# A helical minibinder against a SpoIIE-domain phosphatase

The starting design is a 63-residue minibinder that lays two helices against its target, a SpoIIE domain-containing serine phosphatase from Desulfuromonadales.

Starting binder: MDEKIYREVYKRFREEARRNSGEEKLKILKRAELFYNPLYRTPGNEELKKELKEFIEELKREV

Target: MTSSFHTKADIDLASEVQQLLFPKGSPHCNWCCIGTKNRMARGLGGDYFDFIALPDGCLVVFLGDVTGHGLQASVVMALLYGFIHRGTAENCNPREMASRVNEFLFSFARRSRRLDHFFSTTLFYGVIDPDTLEMRYINNGQGNPLVRRGHKIVSLEATGQPLGYFDQPEIAMARFQFQHGDRFLLYTDGLVEAFNPKGQAFGLPGLKRLLRHDHRGHGEFLEALFQSLVSFGAPDPPQDDCTAITIDFKRPAV

Predicted complex (target, then binder):
């Protein structure tokens, strides 16, 4: 009883600190609207994300998911969060960021003699130019982000494998051109791999259906998305951490 | 995770395993087990799961 009480209280306190890392609001952005929503499976998680406004007006968005859950994943998540923030201040090149994250994870793992002490992450890291609406990005193992443009949905392909598994990972940078009126959706696998009691996944079809048909503001959309998981029959709390991010590219004022 | 990525990573693990022996091959086994562990706990991808189980067991016999 005493040991269980201390462990629960420690996890609750760590969860509160972890939640401070997540943005409560977005950076000020007069050319886009940003929404976020996340639900943790066990109070602590390995999902991480943030937005960084650069001095030149560009916006960095990153979203990643550390292997595992609980205390171990939450510690690595916090290290990566700080590493990416500091690294972005020095160099926001997405290819370089992916390479440095991989090197960081490998160098961290080399400090242990245990064969199961290594760490990995998926990572989306994108830099969006507000003047051109072009994004330079890497996507190492995150589910393909979606863009709703009018009545169409565009899927952004992955550019590489998850980081931390190989010393020399394949890393490639891609570009995507946004248009005014686009809704950009990033998500972690917890959403699409949410299973109902029949063993059916919510899946990309469920996500795309909502994205295509729900034209409300980012807050109402994200609430509807997470409510759709509940209505689908997915567990609450979820089996894995669920995170979704929207970036709506504003139409110019008339 | 995209099934295509699971298959690409599988090819990479096979190549790394063939090039290494001893402790380095054991490290590759542990990384592969960790990478695919979530897949085994979810429904679907049954052919991929079978291929991966055979690979992991083959690798275990070699280390």
């Amino acid at each position: 009883m005493t040991s269980s009480f201390h462990t629960k209280a420690d996890i609750d306190l760590a969860s509160e600190v972890q939640q401070l890392l997540f943005p409560k609001g977005s950076p000020h952005c007069n050319w886009c609207c940003i929404g976020t929503k996340n639900r943790m499976a066990r109070g602590l998680g390995g999902d991480y994300f943030d937005f960084i406004a650069l001095p030149d007006g560009c916006l960095v968005v990153f979203l990643g998911d550390v292997t595992g859950h609980g205390l171990q994943a939450s510690v690595v998540m916090a290290l990566l969060y700080g590493f990416i923030h500091r690294g972005t201040a020095e160099n926001c090149n997405p290819r370089e960021m992916a390479s440095r994250v991989n090197e960081f994870l490998f160098s961290f793992a080399r400090r242990s003699r245990r064969l199961d002490h290594f760490f990995s992450t998926t990572l989306f890291y994108g830099v969006i130019d507000p003047d051109t609406l072009e994004m330079r990005y890497i996507n190492n193992g995150q589910g393909n982000p979606l863009v709703r443009r009018g009545h169409k949905i565009v899927s952004l392909e992955a550019t590489g494998q998850p980081l931390g598994y190989f010393d020399q990972p394949e890393i490639a940078m891609a570009r995507f051109q946004f248009q005014h009126g686009d809704r950009f959706l990033l998500y972690t696998d917890g959403l699409v791999e949410a299973f109902n009691p029949k063993g059916q996944a919510f899946g990309l079809p469920g996500l795309k259906r909502l994205l295509r048909h729900d034209h409300r503001g980012h807050g109402e959309f994200l609430e509807a998305l997470f409510q759709s998981l509940v209505s689908f029959g997915a567990p609450d709390p979820p089996q894995d951490d669920c995170t979704a991010i929207t970036i709506d590219f504003k139409r110019p004022a008339v | 995770m995209d099934e295509k990525i699971y298959r690409e990573v599988y090819k990479r693990f096979r190549e790394e395993a063939r090039r290494n022996s001893g402790e380095e091959k054991l490290k590759i086994l542990k990384r592969a087990e960790l990478f695919y562990n979530p897949l085994y706990r979810t429904p679907g991808n049954e052919e991929l799961k079978k291929e991966l189980k055979e690979f992991i067991e083959e690798l275990k016999r070699e280390v």

On the binder's first helix, Val9, Arg12, Phe13 and Glu16 gather around target Phe166. On the second, Leu26, Lys27 and Lys30 meet target Leu115, while Arg31, Leu34 and Phe35 cover a largely aromatic surface that includes target Phe106, Phe118 and Tyr165. Binder Met1 rests against target Pro162, and the binder's loop residues Thr42 and Pro43 lie against target Phe195.

All structures and binding changes here are computational predictions, not experimental observations. Each trial edits the best design so far, called the incumbent, and is compared with it.

## The first helix and its acidic neighbours

Trial 1 makes Y6R, and predicted affinity rises sharply. Tyr6, on the binder's first helix, has no lasting contact with the target, whereas Arg6 forms a salt bridge with target Glu193. Its long, positively charged side chain appears well suited to this acidic site. Nearby, binder Met1, Asp2 and Ile5 gain contacts with target Gly141, Asn144 and Ala158, respectively. Y6R is carried forward.

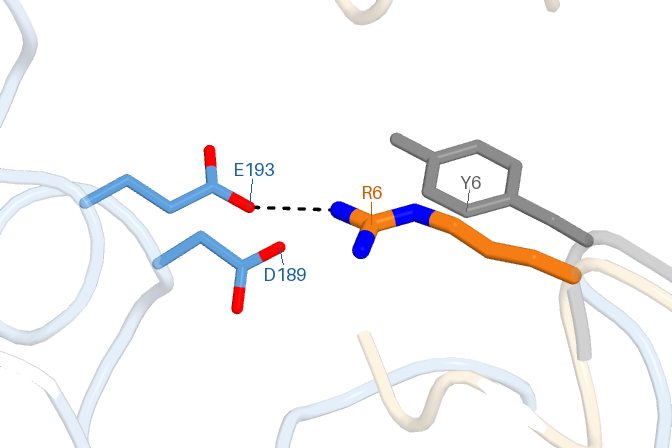
Y6R is shown with target Asp189 and Glu193, with the old side chain in gray, the new one in orange and target residues in blue. Each close-up shows one of several predicted models, with close polar atoms joined by dashes; some don't hold up in repeat predictions, and the text doesn't count them.

Trial 2, R6N+E8Y, is predicted to bind far worse. The short, neutral Asn6 loses the salt bridge to target Glu193, and binder Asp2 loses its hydrogen bond to target Asn144. Binder Glu8 sits near the like charge of target Glu170; Tyr8 removes that pairing and touches target Gln161. The lost bridge is a plausible cause, although the edits are not separated.

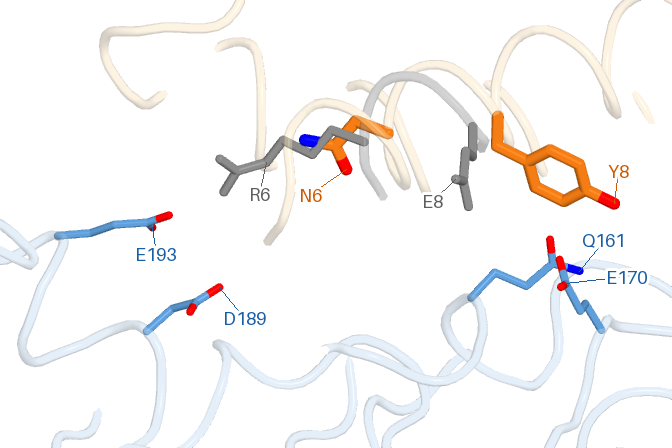
R6N+E8Y is shown with target Gln161, Glu170, Asp189 and Glu193.

Trial 3 tests E8Y+E23D, which is expected to be a much weaker binder. Tyr8 now lies against target Glu170. On the second helix, shortening Glu23 to aspartate leaves only a glancing contact with target Leu115. Binder Met1 also loses its contacts, including a backbone hydrogen bond to target Asp189. Removing the negative charge at position 8 is evidently not enough in this combination.

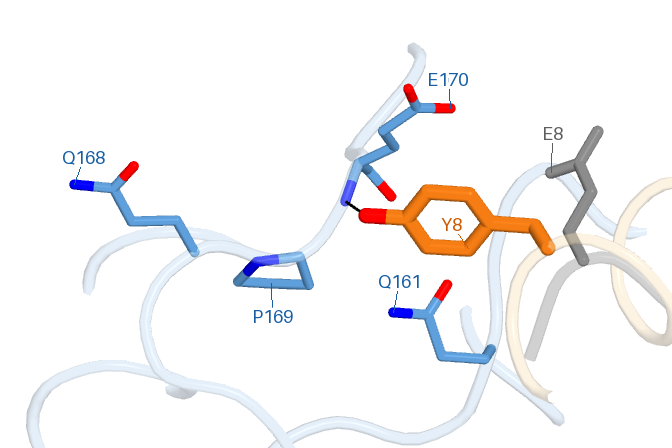
E8Y is shown near target Gln161 and Glu170, with the old binder laid onto the new pose.

In trial 4, E8R+R12T is predicted to be advantageous. Arg8 turns the like-charge pairing with target Glu170 into a salt bridge and adds a backbone hydrogen bond to target Gln161. Thr12 keeps Arg12's hydrogen bond to Gln161 and its contact with target Phe166, but gives up a bond to the backbone of target Gln168. Charge reversal is an appealing explanation, though neither edit is tested alone. Both join Y6R in the incumbent, where binder Lys27 now also reaches target Phe118.

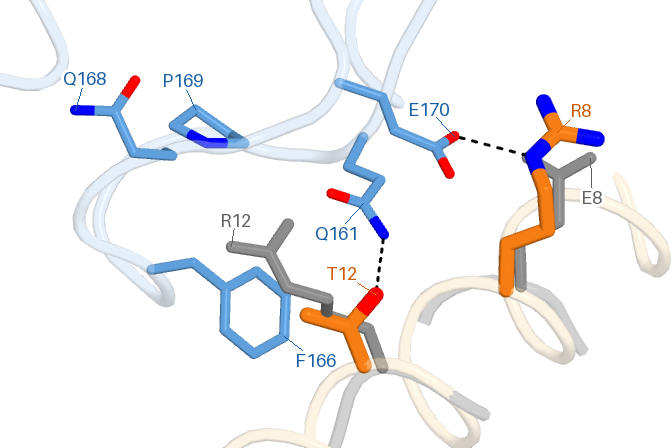
E8R+R12T is shown with target Gln161, Phe166, Gln168 and Glu170.

## The second helix and the hydrophobic surface

With E23T in trial 5, predicted affinity falls. Binder Glu23 rests against target Leu115, which Thr23 only grazes, and Lys27 loses target Phe118. A charged side chain can use its methylene groups for packing, so the shorter threonine, like aspartate earlier, may lack the reach.

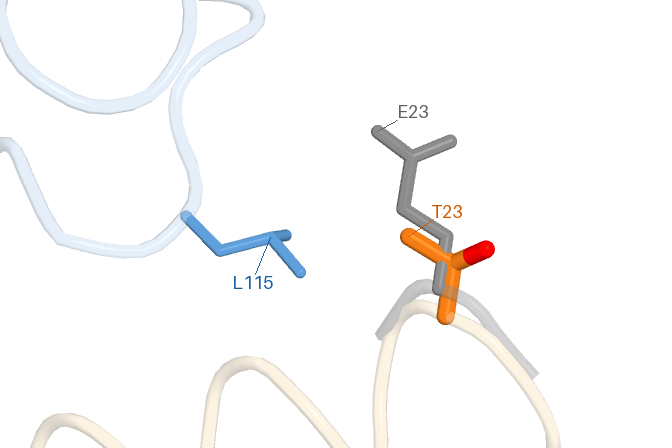
E23T is shown beside target Leu115.

Trial 6 combines R31K+F35L and is predicted to be severely damaging. In the incumbent, Arg31 lies against target Phe106, Phe118 and Tyr165, and Phe35 also meets Tyr165. The variant cannot be placed reliably on the target, so its contacts are unknown. Both edits look conservative, yet each removes a flat group, a guanidinium or a phenyl ring, that may fit well against aromatic neighbours.

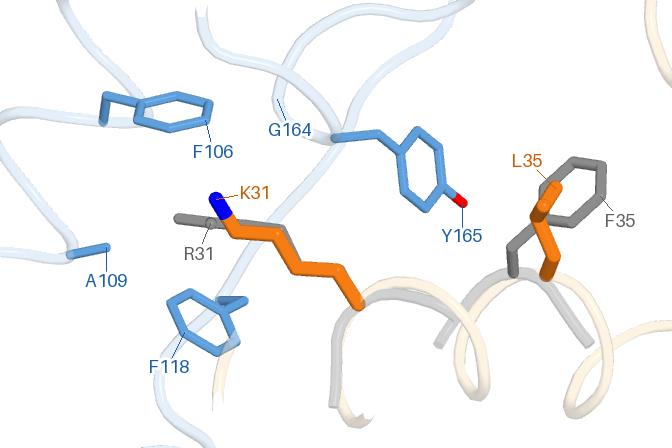
R31K+F35L is laid onto the earlier design's pose near target Phe106, Phe118 and Tyr165.

## The amino terminus and the two helical faces

Trial 7 introduces M1H+P38I, and predicted affinity falls steeply. Binder Met1 touches target Gly141 and Pro162 and hydrogen-bonds through its backbone to Asp189; His1 keeps none of this. On the second helix, Ile38 reaches target Thr67 where Pro38 had no regular partner, but the bridge from binder Arg6 to target Glu193 disappears. The losses near the amino terminus seem to outweigh the added packing.

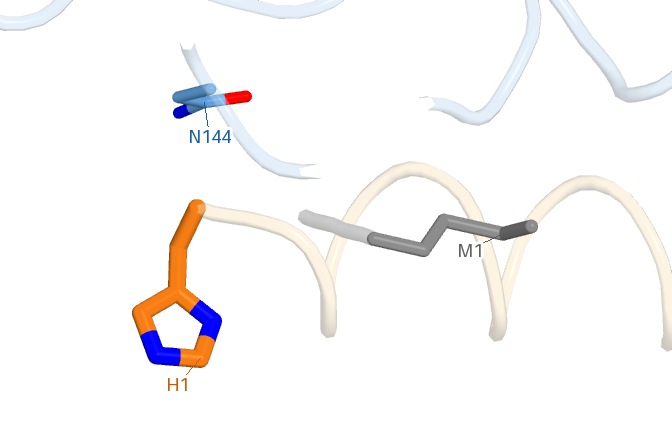
M1H is shown near target Asn144, with the old binder laid onto the new pose.

Trial 8 makes R31S alone, giving what is expected to be a far weaker binder. No dependable pose emerges. Serine is presumably too small to replace arginine across target Phe106, Phe118 and Tyr165. This single edit shows that binder position 31 matters to the prediction independently of position 35.

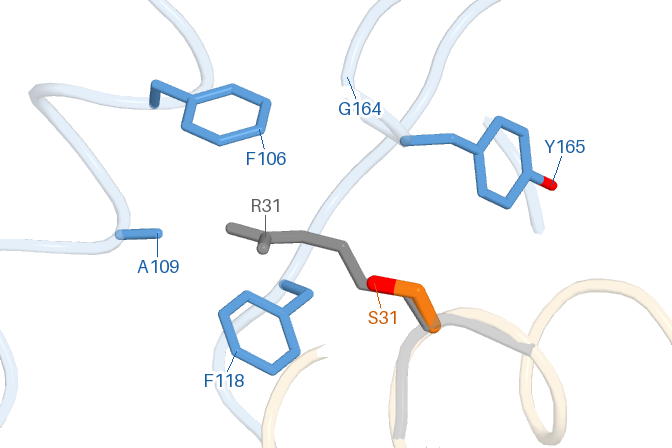
R31S is laid onto the earlier design's pose beside target Phe106, Phe118 and Tyr165.

Trial 9, R8A+F35Y, is predicted to bind much worse. Ala8 retains the backbone hydrogen bond to target Gln161 but cannot form the salt bridge to Glu170. Tyr35 keeps target Tyr165 and adds Pro162, while binder Met1, Ile5 and Lys27 lose some packing. The missing charge pair may be responsible, but a cost from the new hydroxyl cannot be excluded.

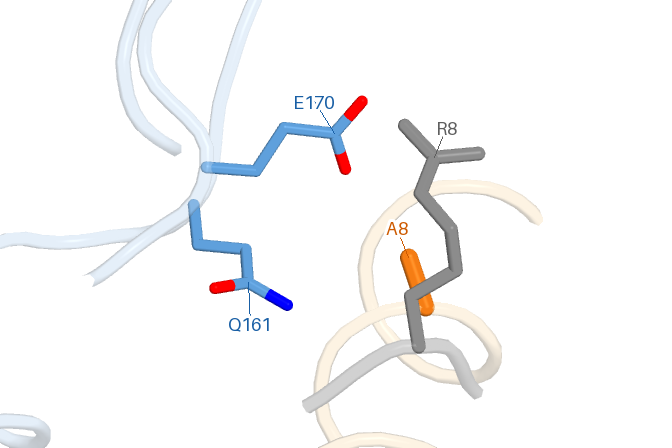
R8A is shown with target Gln161 and Glu170.

In trial 10, T12F+K27V is predicted to be highly damaging. Phe12 spreads over target Gln161, Phe166 and Glu170, but the hydrogen bonds to Gln161 from binder positions 12 and 8 are lost. Val27 keeps target Phe118 and gives up Leu115. Added hydrophobic bulk apparently does not repay the loss of polar bonds and lysine's reach.

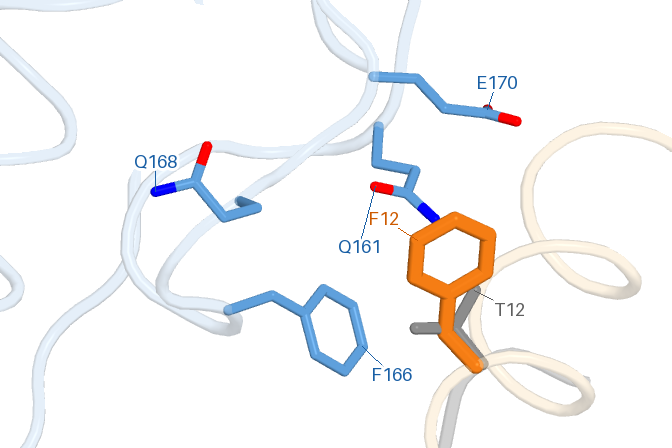
T12F is shown among target Gln161, Phe166, Gln168 and Glu170.

## The end of the second helix and the adjoining loop

Trial 11 makes N37E, which is predicted to be tolerated, with binding about unchanged. Neither Asn37 nor Glu37 engages the target persistently, which probably explains the indifference. The incumbent keeps Asn37.

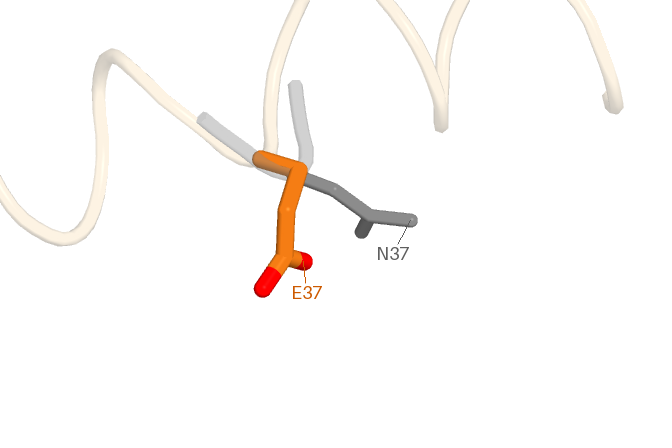
N37E is shown with no target residue close enough to be drawn.

For P43F, in trial 12, predicted affinity falls a long way. Binder Pro43 sits against target Phe195, whereas the larger Phe43 merely brushes Phe195 and Gln239. Farther off, binder Arg6 loses target Glu193 and Lys27 loses target Phe118. Proline restricts the backbone, so it may hold the loop in a shape that helps the whole binder seat.

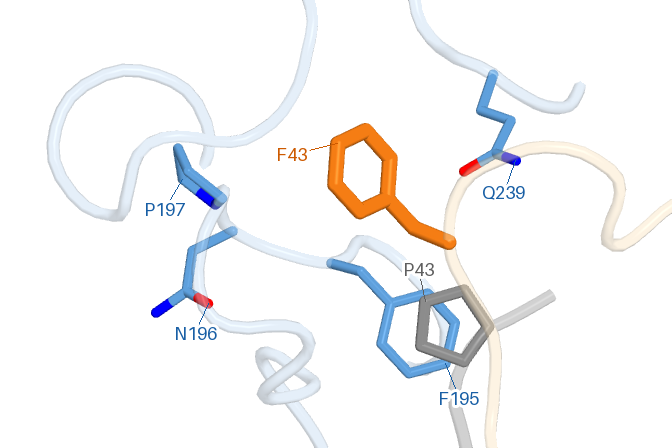
P43F is shown near target Phe195 and Gln239, with the old binder laid onto the new pose.

## Around target Tyr165 and Phe118

Trial 13 tests F35I+T42L, and the variant is expected to be a much weaker binder. Ile35 keeps target Tyr165 and adds Phe118, while Leu42 touches target Phe195 as threonine did. These local contacts do not explain the result. Elsewhere, binder Phe13 loses target Tyr165 and Val9 shifts from target Pro162 to Tyr165, suggesting a less favorable fit.

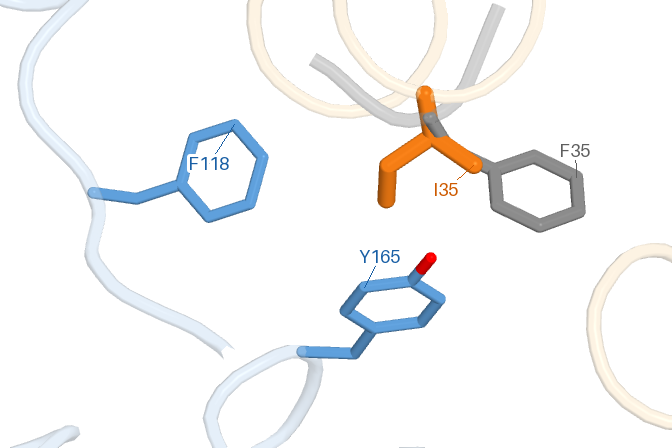
F35I is shown with target Phe118 and Tyr165.

Trial 14, F13M+K30W, is predicted to bind far worse. Binder Phe13 spans target Tyr165 and Phe166, but Met13 reaches only Phe166. Lys30 lies along target Leu115 and Phe118, whereas Trp30 only skims Leu115 and Asp116. Either the missing ring at 13 or the rigid bulk at 30 could account for the decline.

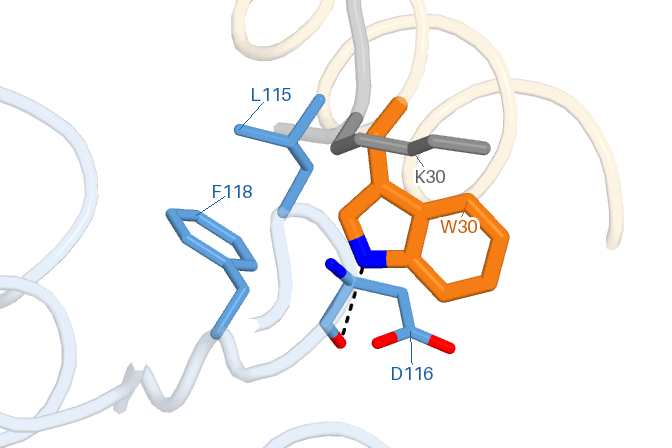
K30W is shown with target Leu115, Asp116 and Phe118.

In trial 15, R8P+R31Q is predicted to be strongly damaging. The variant has no trustworthy pose, so any explanation rests on the incumbent. Pro8 removes the charge that pairs with target Glu170 and may distort the first helix. Gln31, like lysine and serine before it, lacks the guanidinium group that may suit the target's aromatic patch.

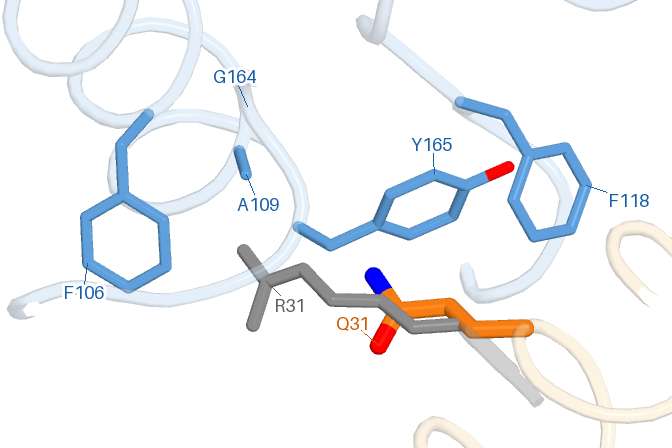
R31Q is shown with target Phe106, Phe118 and Tyr165.

## The interface as a whole

The best design carries Y6R+E8R+R12T and is predicted to bind far better than the start, with a confidently modelled interface.

Final binder: MDEKIRRRVYKTFREEARRNSGEEKLKILKRAELFYNPLYRTPGNEELKKELKEFIEELKREV

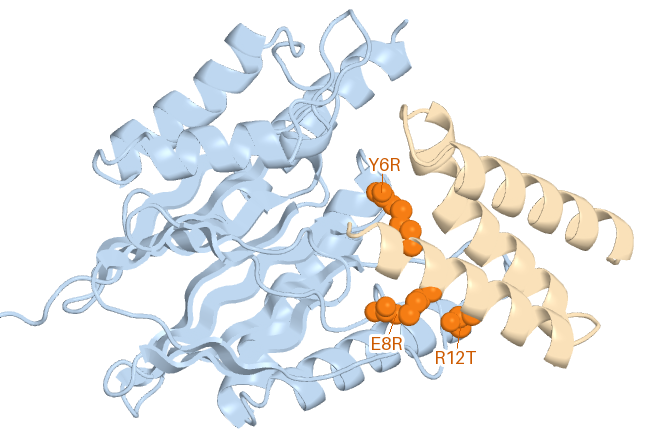
The final complex is shown with the target in pale blue, the binder in pale orange and the side chains of Y6R+E8R+R12T as orange spheres.

The predictions favor positive charge on the binder's first helix. In the final model, Arg6 pairs with target Asp189 and Glu193, and Arg8 with target Glu170. The evidence is clearest for Arg6, which was introduced alone. At binder position 12, threonine is enough to hydrogen-bond to target Gln161 while touching Phe166.

Across the target's hydrophobic surface, the predictions favor Arg31 against Phe106, Phe118 and Tyr165, and a side chain with glutamate's reach at binder position 23. Paired edits give less direct support for keeping binder Met1, the rings of Phe13 and Phe35, and the long, flexible Lys27 and Lys30. Proline is preferred to phenylalanine at loop position 43, while position 37 accepts glutamate.

The predictions argue against shortening binder residues 23 and 31, removing the first helix's salt bridges, and assuming that a large aromatic side chain will improve a contact that already fits.